The binder covered a surface of a DUF86 domain-containing protein from Geobacter sp. FeAm09 where helices displayed hydrophobic side chains among charged ones, with loops alongside. The binder was an antibody Fv. Its structures and binding effects were all predicted by computation, and none was measured in a laboratory.

Target sequence: MECKEEIRRYFDELIALGELVLATKQSPDTPAIGDFVLEPRITYVWVTHVQNLLVKVFGAESAYYENFSYLIGRELTFMPMLRAQELLKSARDSFLPESSVQGYQT

Starting heavy and light chains: VH: QVQLQQSGAELVKPGASVKLSCKASGYTFRVYFIQWVKQRPGQGLEWIGEILPYLRHINYNQKFKGKATLTVDTSSSTAYMQLSSLTSEDSAVYYCANGTSRTSYWGQGTTLTVSS VL: DVVMTQTPLSLPVSLGDQASISCRSSQSVLDNYGSNLLHWYLQKPGQSPKLLIYKGSHRASGVPDRFSGSGSGTDFTLKISRVEAEDLGVYFCSQILYIPDTFGGGTKLEIK

Structure prediction before any mutation:
């Protein structure tokens, strides 16, 4: 298992990338969408890496992974991504609440 | 201004490897894909693959897996493509490009000649 | 892979003519959010490709309004309302929805 410091660093890297993904927001070509759209490929990279991290840390049946997958599985537009980013921040904060804690929560 | 400066022409023998470079400036290197494209004389364009320097995420055209290896050096804002086991079919102009759904900026190209 | 088919392969014109270039994809390039992920490029002799049109119909920065793109899904058209000498070269369409990105075979715009 990777050390806790490397996992925390990976959370921080993905949170920073998530801010960059959200900054790509643009008006949709089809106004009926009702939300801003994002750059597709960088968004896909972020989602894939976050899903892998959440499965690795909390497991595929965890509330974090299931809720994240629900948010991104409906629409990959600005508002769901904003909520998914906040969920990722919450997951990071719950991962290592104390340096003496060993193991992971679900 | 976005600018991609590619390394100079290469003349190499069959069976060798070569490493082509693409130095980026004028934008935030880590957060944009660098794509690589092959153009043989009088022929169309073939997409080789792309790398996102952030996390070093790579997408390859399956045709070029095993032939091309994409890397980056974020400290120098430089992308690299290594081509291995060269044959005459690898003789082409190779471009790097920075692209999104709305933009596309290309380097000047690097001519590779594979000759016995 | 998505096959991109351009017609014509060669388009001889006189300066001032209107020009029209077709690009067809073997699969729809319309994404789930209503954007056509299709680009048009011009490659002038001895130069690298330059983006003209993104998302099927939007002109890139600095591209004159005599260039227009239209179409959706599988069928796209690039039009040049009045050809100028600086417009000569090879035009490519490209789809960026599916990996690998794929390009049309090119259309050479040249003087009659």
């Amino acid at each position: 298992m990777e050390c806790k410091e490397e996992i925390r660093r990976y959370f921080d890297e993905l949170i920073a990338l998530g801010e960059l993904v959200l900054a790509t927001k643009q008006s949709p070509d089809t106004p009926a969408i009702g939300d801003f759209v994002l750059e597709p490929r960088i968004t896909y990279v972020w989602v894939t890496h976050v899903q892998n991290l959440l499965v690795k840390v909390f497991g595929a049946e965890s509330a974090y992974y299931e809720n994240f997958s629900y948010l991104i599985g409906r629409e990959l537009t600005f508002m769901p991504m904003l909520r998914a980013q906040e969920l990722l921040k919450s997951a990071r904060d719950s991962f290592l609440p104390e340096s003496s804690v060993q193991g992971y929560q679900t | 201004q976005v600018q991609l400066q590619q390394s100079g022409a290469e003349l190499v023998k069959p069976g060798a490897s070569v490493k082509l470079s693409c130095k980026a400036s004028g934008y935030t290197f880590r957060v944009y894909f660098i794509q690589w494209v092959k153009q043989r004389p009088g022929q169309g364009l073939e997409w080789i693959g792309e790398i996102l320097p952030y996390l070093r995420h790579i997408n390859y055209n399956q045709k070029f897996k095993g032939k091309a290896t994409l890397t980056v050096d974020t400290s120098s804002s430089t992308a690299y493509m290594q081509l291995s086991s060269l044959t005459s079919e690898d003789s082409a102009v190779y471009y790097c490009a920075n692209g999104t759904s709305r933009t596309s900026y290309w380097g000047q190209g690097t001519t590779l000649t594979v000759s016995s | 892979d998505v096959v991109m088919t351009q017609t014509p392969l060669s388009l001889p014109v006189s300066l001032g003519d209107q020009a029209s270039i077709s690009c067809r994809s073997s699969q729809s390039v319309l994404d789930n959010y209503g954007s056509n992920l299709l680009h048009w490029y011009l490659q002038k002799p001895g130069q690298s490709p330059k983006l003209l049109i993104y998302k099927g119909s939007h002109r890139a920065s600095g591209v004159p309004d005599r260039f227009s793109g239209s179409g959706s899904g599988t069928d796209f058209t690039l039009k040049i309302s009045r050809v100028e000498a600086e417009d000569l070269g090879v035009y490519f369409c490209s789809q960026i929805l599916y990996i690998p990105d794929t390009f049309g075979g090119g259309t050479k715009l040249e003087i009659k």

Numbering runs sequentially along each chain. Binder residues are marked heavy or light, and unmarked residues are the target's.

At the start, heavy CDR-H2 lay across Leu14, Leu17, Leu20 and Val45. Arg41 formed salt bridges with heavy Glu50 and light Asp101, while heavy Ser101 and heavy Arg102 engaged Glu39. Light Tyr33 rested against Ile33, Val37, Leu76 and Thr77. This was the first working design, the running best against which a trial was judged.

Trial 1 combined heavy S101K with light Y33Q and G34F, and predicted binding was far weaker. Heavy Ser101 had hydrogen-bonded to Glu39, and light Tyr33 to the Leu76 backbone, while light Gly34 had only grazed Asp29 and Thr30. The variant could not be placed reliably, so its contacts were unknown.

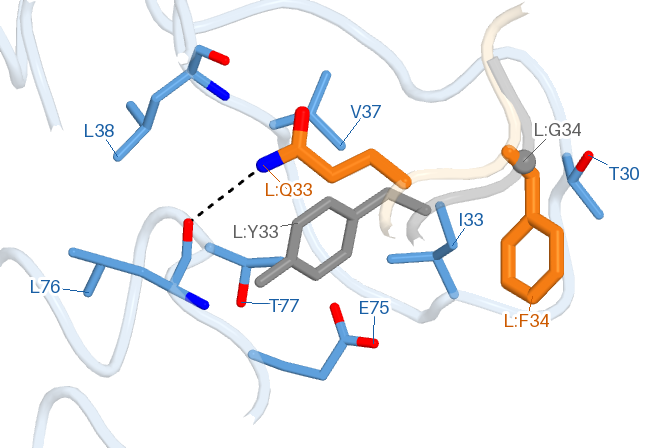
Light Y33Q and G34F near Thr30, Ile33, Val37 and Leu76, with old side chains gray, new ones orange and target residues blue. Dashes in these pictures mark polar contacts in a single prediction; the discussion ignores those that don't recur across predictions.

In trial 2, heavy Y32H, F33W and L52F were predicted to improve binding. Heavy Trp33 added Val45 to the existing Arg41 contact, and heavy Phe52 reached Leu17 and Ile42 as well as Val45. The larger rings probably covered this hydrophobic patch better, although light Lys55 lost its hydrogen bond to Gln26. Heavy position 32 made no lasting contact either way. All three swaps entered the working design.

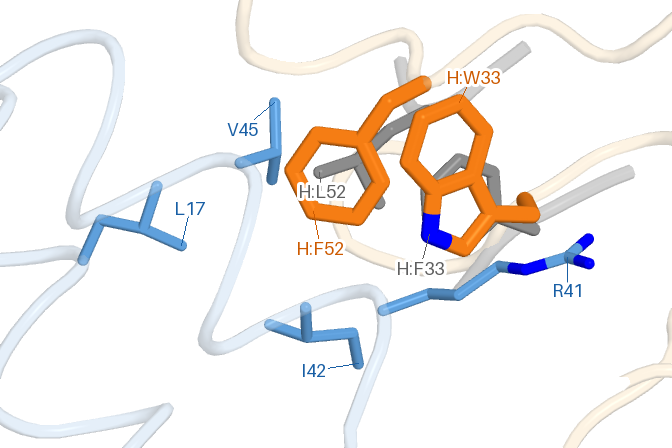
Heavy F33W and L52F with Leu17, Arg41, Ile42 and Val45.

Trial 3, heavy Y54F with light G34L and L97F, was inferior by the score. Heavy Phe54 stayed against Glu13 and Leu17 but lost the tyrosine's hydrogen bond to the Glu13 backbone. Light Leu34 settled against Thr30, light Phe97 gave up a faint Arg41 contact, and heavy Leu55 left Leu17.

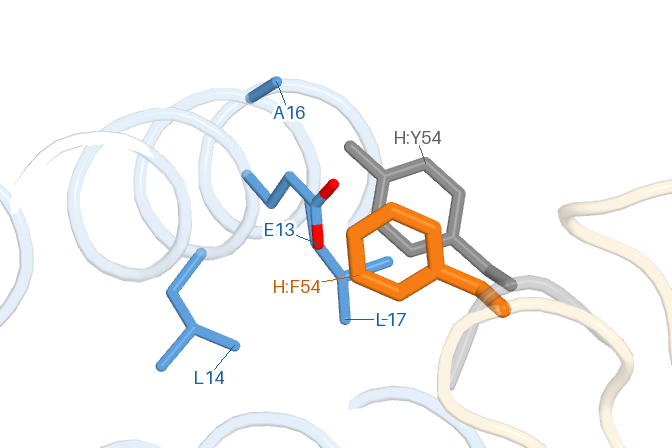
Heavy Y54F beside Glu13, Leu14, Ala16 and Leu17.

Light G34A, L97R and Y98L lowered predicted affinity in trial 4. Light Ala34 merely brushed the loop around Thr30. Light positions 97 and 98 lost their marginal touch on Arg41, and light Ile99 lost its packing there, suggesting that CDR-L3 held the arginine less snugly.

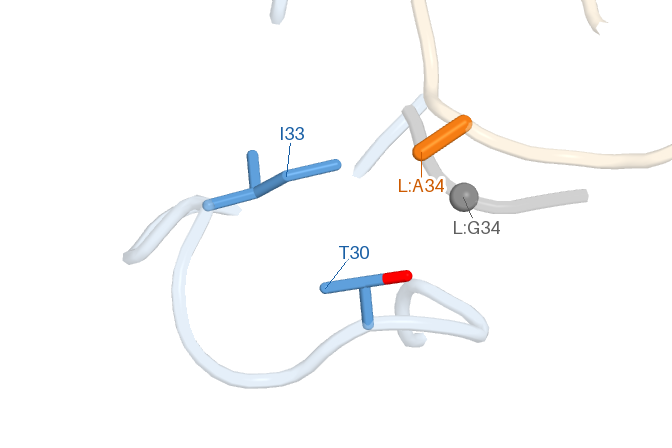
Light G34A near Thr30 and Ile33.

With heavy F52V and light Y33F and K55R, trial 5 was predicted to bind much more weakly. Heavy Val52 kept only Ile42 of the ring's three partners. Light Phe33 gained Ile33 and Val37 but, lacking a hydroxyl, lost the bond to the Leu76 backbone. Light Arg55 gained a salt bridge to Asp29 and a hydrogen bond to Gln26, which apparently could not offset the losses.

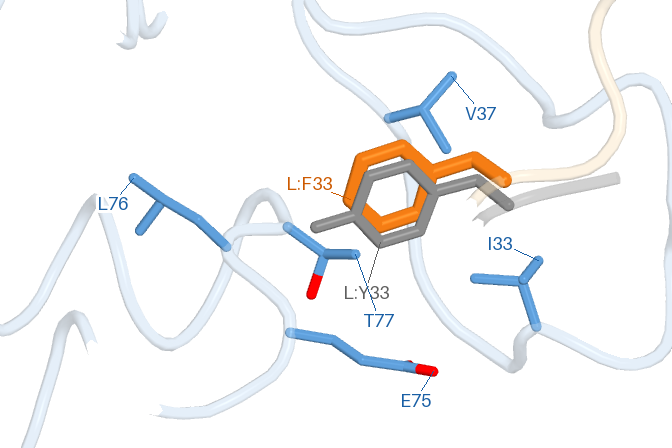
Light Y33F among Ile33, Val37, Glu75, Leu76 and Thr77.

Trial 6 introduced heavy Y54L with light L97I and D101G, and was predicted to impair binding. Heavy Leu54 kept Leu17 but left Glu13, and light Ile97 made no steady contact. Light Gly101 removed a salt bridge to Arg41 and offered no side chain in exchange, a plausible cost even though heavy Trp33 gained a bond to the Arg41 backbone.

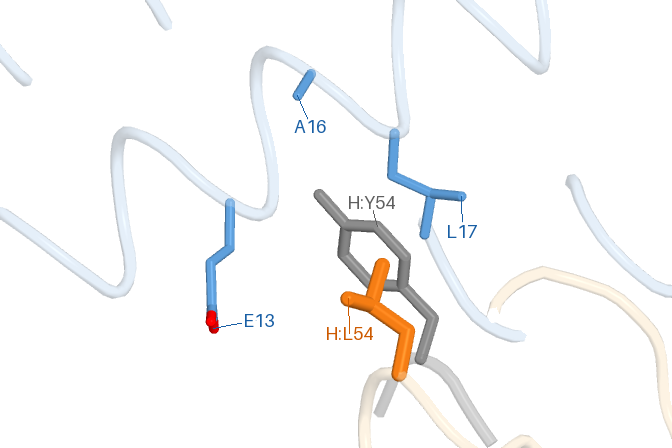
Heavy Y54L with Glu13, Ala16 and Leu17.

Heavy Y54L and S101L made trial 7 far inferior by the score. No dependable complex emerged. Heavy Ser101 had bonded to Glu39 through both backbone and side chain, and leucine, bulkier and without a hydroxyl, may have suited that charged neighbor poorly.

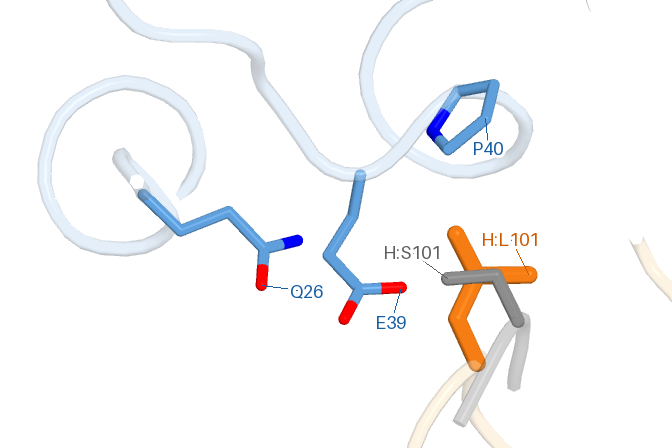
Heavy S101L near Gln26, Glu39 and Pro40.

For heavy E50Y, Y54K and R102H in trial 8, predicted affinity was far lower. The swaps replaced a salt-bridge partner of Arg41, a ring against Leu17 and a hydrogen-bond partner of Gln26. With the binding pose uncertain, the damage could not be apportioned.

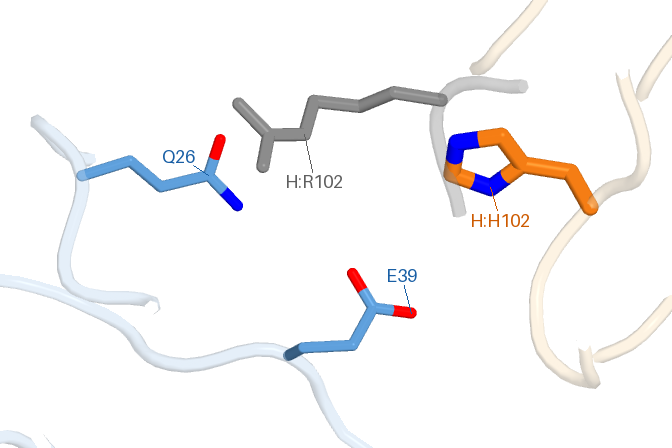
Heavy R102H near Gln26 and Glu39, with the variant laid onto the earlier design's pose.

Trial 9 brought heavy Y54W, T100N and S101K, and predicted binding was much weaker. Heavy Trp54 hydrogen-bonded to Glu13 and lay against Ala16 and Leu17. However, heavy Asn100 and heavy Lys101 only skimmed Glu39, where threonine had packed and serine had bonded. Opposite charge alone did not appear to replace that close fit.

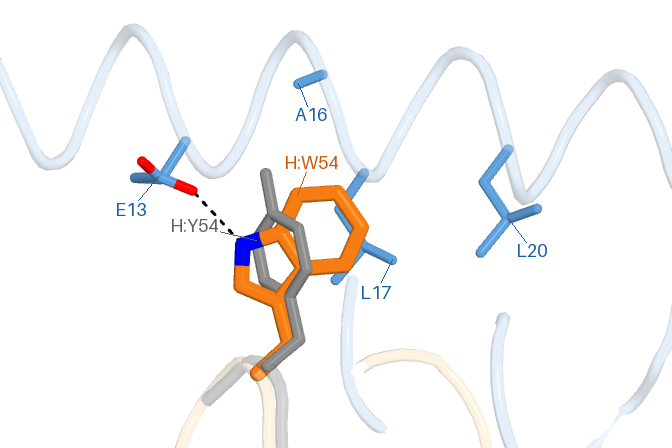
Heavy Y54W beside Glu13, Ala16, Leu17 and Leu20.

Heavy E50D and Y54L with light D101Y were predicted to bind more tightly in trial 10. The shorter heavy Asp50 preserved the salt bridge to Arg41. Light Tyr101 traded the other bridge for a hydrogen bond and packing against that arginine, whose flat guanidinium group generally suits aromatic neighbors. Heavy Leu54 again touched only Leu17; having also appeared in two inferior variants, it could not be credited alone. All three swaps were carried forward.

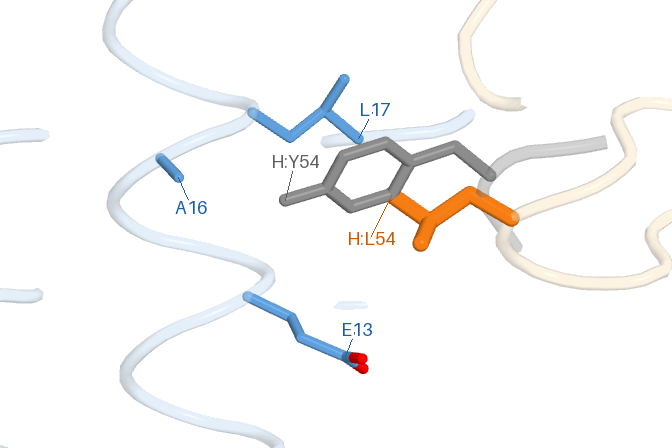
Heavy Y54L alongside Glu13, Ala16 and Leu17.

In trial 11, light L37F and I99L proved superior by the score. Light Phe37 met Pro40, which the leucine had not steadily reached, and aromatic faces often pair well with proline rings. Light position 99 remained marginal at Arg41, while light Tyr101 lost its packing but kept its hydrogen bond. The new proline contact seemed the likelier benefit, and both swaps joined the working design.

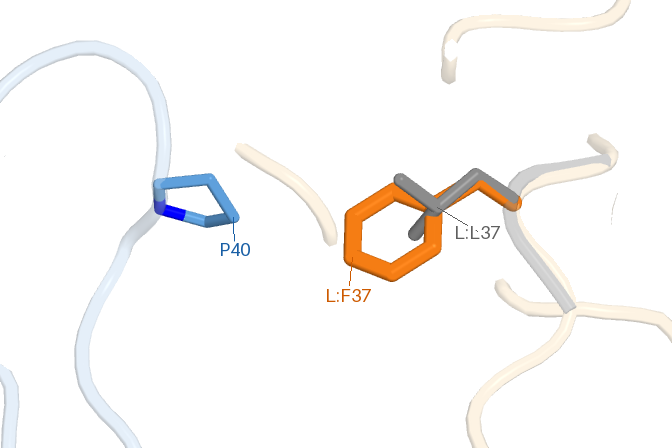
Light L37F with Pro40.

Trial 12 paired heavy L55S with light Y101E, and predicted affinity fell sharply. Heavy Ser55 kept His49 but lost Leu14 and Val45, and its CDR-H2 neighbors shed contacts with Leu17 and Val45, as if the hydrophobic cluster had loosened. Light Glu101 formed no lasting contact with Arg41 despite its complementary charge.

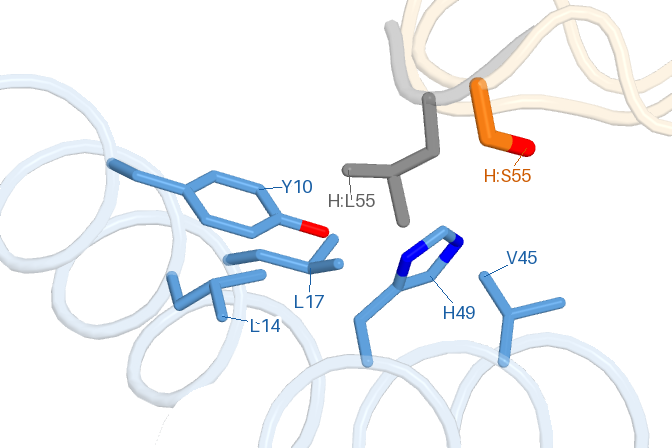
Heavy L55S among Tyr10, Leu14, Leu17, Val45 and His49.

Heavy D50E with light Y33K and S35K was predicted to impair binding severely in trial 13. The model found no trustworthy placement. Glutamate had served at heavy position 50 before, so suspicion fell more on the lysines, which replaced the ring against Ile33 and Val37 and the serine bonded to Asp29.

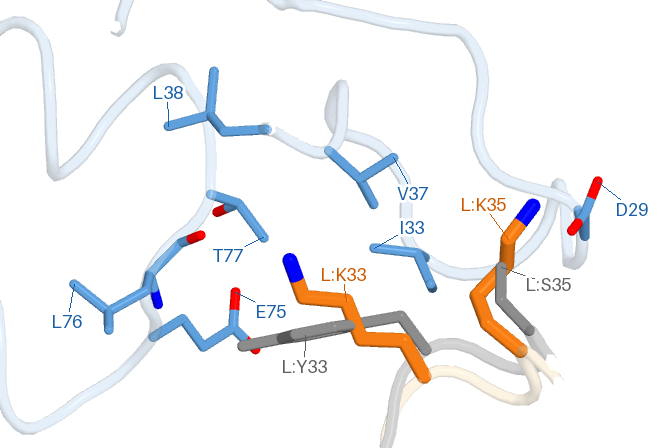
Light Y33K and S35K near Asp29, Ile33, Val37 and Leu76, with the variant laid onto the earlier design's pose.

Trial 14, heavy F52Y with light G34N and F37Y, was greatly inferior by the score. Two swaps added hydroxyls to rings that had faced nonpolar residues, heavy Phe52 at Leu17, Ile42 and Val45, and light Phe37 at Pro40. Burying a polar group can be costly, but the unresolved pose left that conjectural.

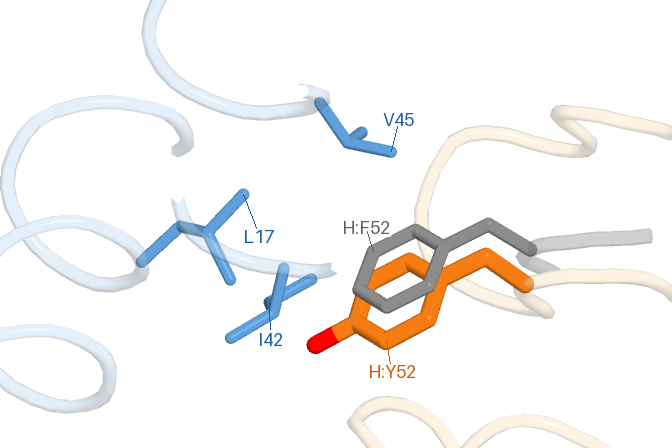
Heavy F52Y near Leu17, Ile42 and Val45.

After heavy L54V, H57Y and R102V in trial 15, predicted binding was far weaker. The original residues had contacted Leu17 and Val45 and hydrogen-bonded to His49 and Gln26. Valine's side chain could not reproduce the Gln26 bond, though no reliable structure showed what survived.

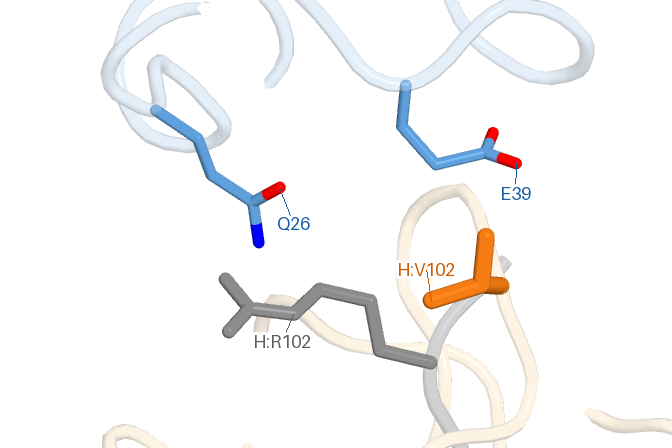
Heavy R102V near Gln26 and Glu39.

Trial 16 combined heavy F52L and R102Y with light Y33D, and was predicted to bind far more weakly. It removed the large ring from the helical patch, changed the partner of Gln26 and introduced a charge where tyrosine had met Ile33 and Val37. Its position on the target was too uncertain to identify a cause.

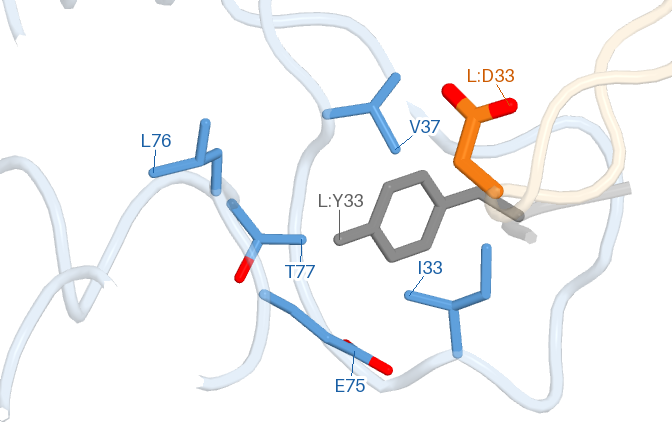
Light Y33D near Ile33, Val37, Glu75, Leu76 and Thr77.

Predicted affinity was lower for heavy D50E and R102Q with light F37Y in trial 17. Heavy Glu50 still bridged to Arg41, heavy Gln102 still bonded to Gln26, and light Tyr37 still met Pro40. The contacts did not explain the decline.

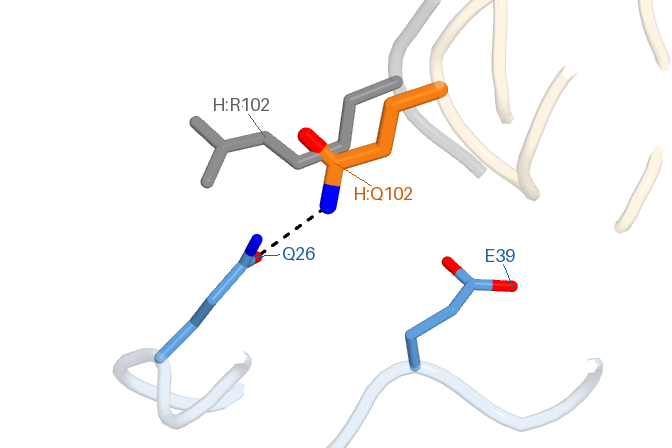
Heavy R102Q with Gln26 and Glu39.

Heavy L54F with light Y33I and L99M left trial 18 far inferior by the score. Light Ile33 retained only target Ile33, losing Val37, Thr77 and the Leu76 backbone bond, which probably mattered. Heavy Phe54 added Glu13, but heavy Leu55 lost Leu14 and heavy His57 its bond to His49. Light Met99 remained peripheral.

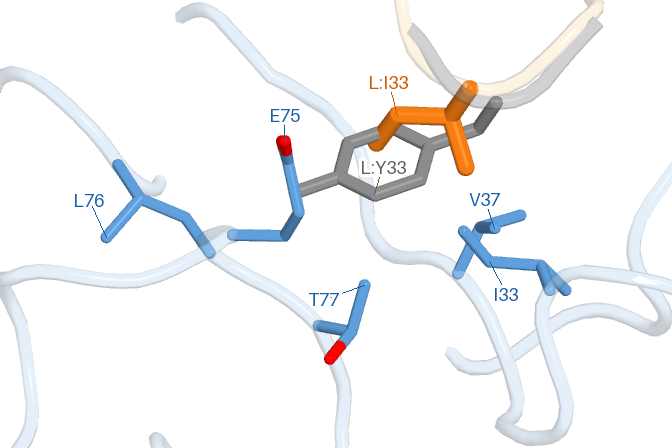
Light Y33I among Ile33, Val37, Glu75, Leu76 and Thr77.

The best design overall came from trial 11, carrying heavy Y32H, F33W, E50D, L52F and Y54L with light L37F, I99L and D101Y. It was predicted to bind far more tightly than the start, with a confidently modelled interface.

Final heavy and light chains: VH: QVQLQQSGAELVKPGASVKLSCKASGYTFRVHWIQWVKQRPGQGLEWIGDIFPLLRHINYNQKFKGKATLTVDTSSSTAYMQLSSLTSEDSAVYYCANGTSRTSYWGQGTTLTVSS VL: DVVMTQTPLSLPVSLGDQASISCRSSQSVLDNYGSNFLHWYLQKPGQSPKLLIYKGSHRASGVPDRFSGSGSGTDFTLKISRVEAEDLGVYFCSQILYLPYTFGGGTKLEIK

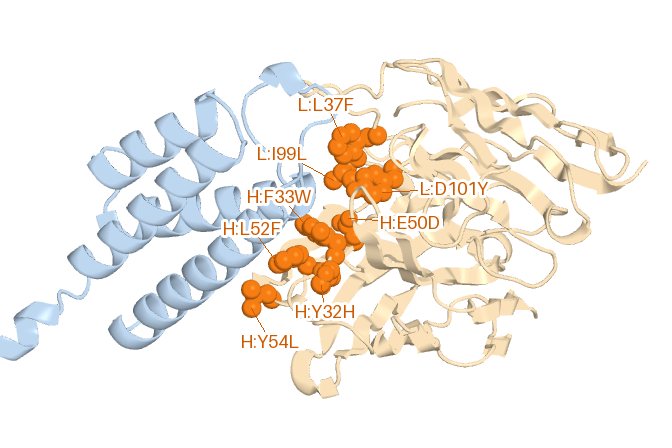
The whole final complex, with the target pale blue, the binder pale orange and side chains that differ from the start as orange spheres.

Because swaps always came in groups, preferences at single positions remained inferences. The predictions favored broad hydrophobic coverage of Leu14, Leu17, Ile42 and Val45, with tryptophan at heavy 33, phenylalanine at heavy 52 and leucine at heavy 55. Leucine sufficed at heavy 54. Arg41 was best served by aspartate at heavy 50 together with tyrosine at light 101, and Pro40 by phenylalanine at light 37.

The predictions also favored keeping the small hydrogen-bonding serine at heavy 101 for Glu39, arginine at heavy 102 for Gln26, and tyrosine at light 33, which combined loop packing with a bond to the Leu76 backbone. Every variant that replaced one of these, or enlarged light Gly34, was inferior by the score. The modelled results argued against shrinking heavy 52 or 55, adding hydroxyls to the phenylalanines at heavy 52 and light 37, and giving up a close fit merely to place an opposite charge near Glu39 or Arg41.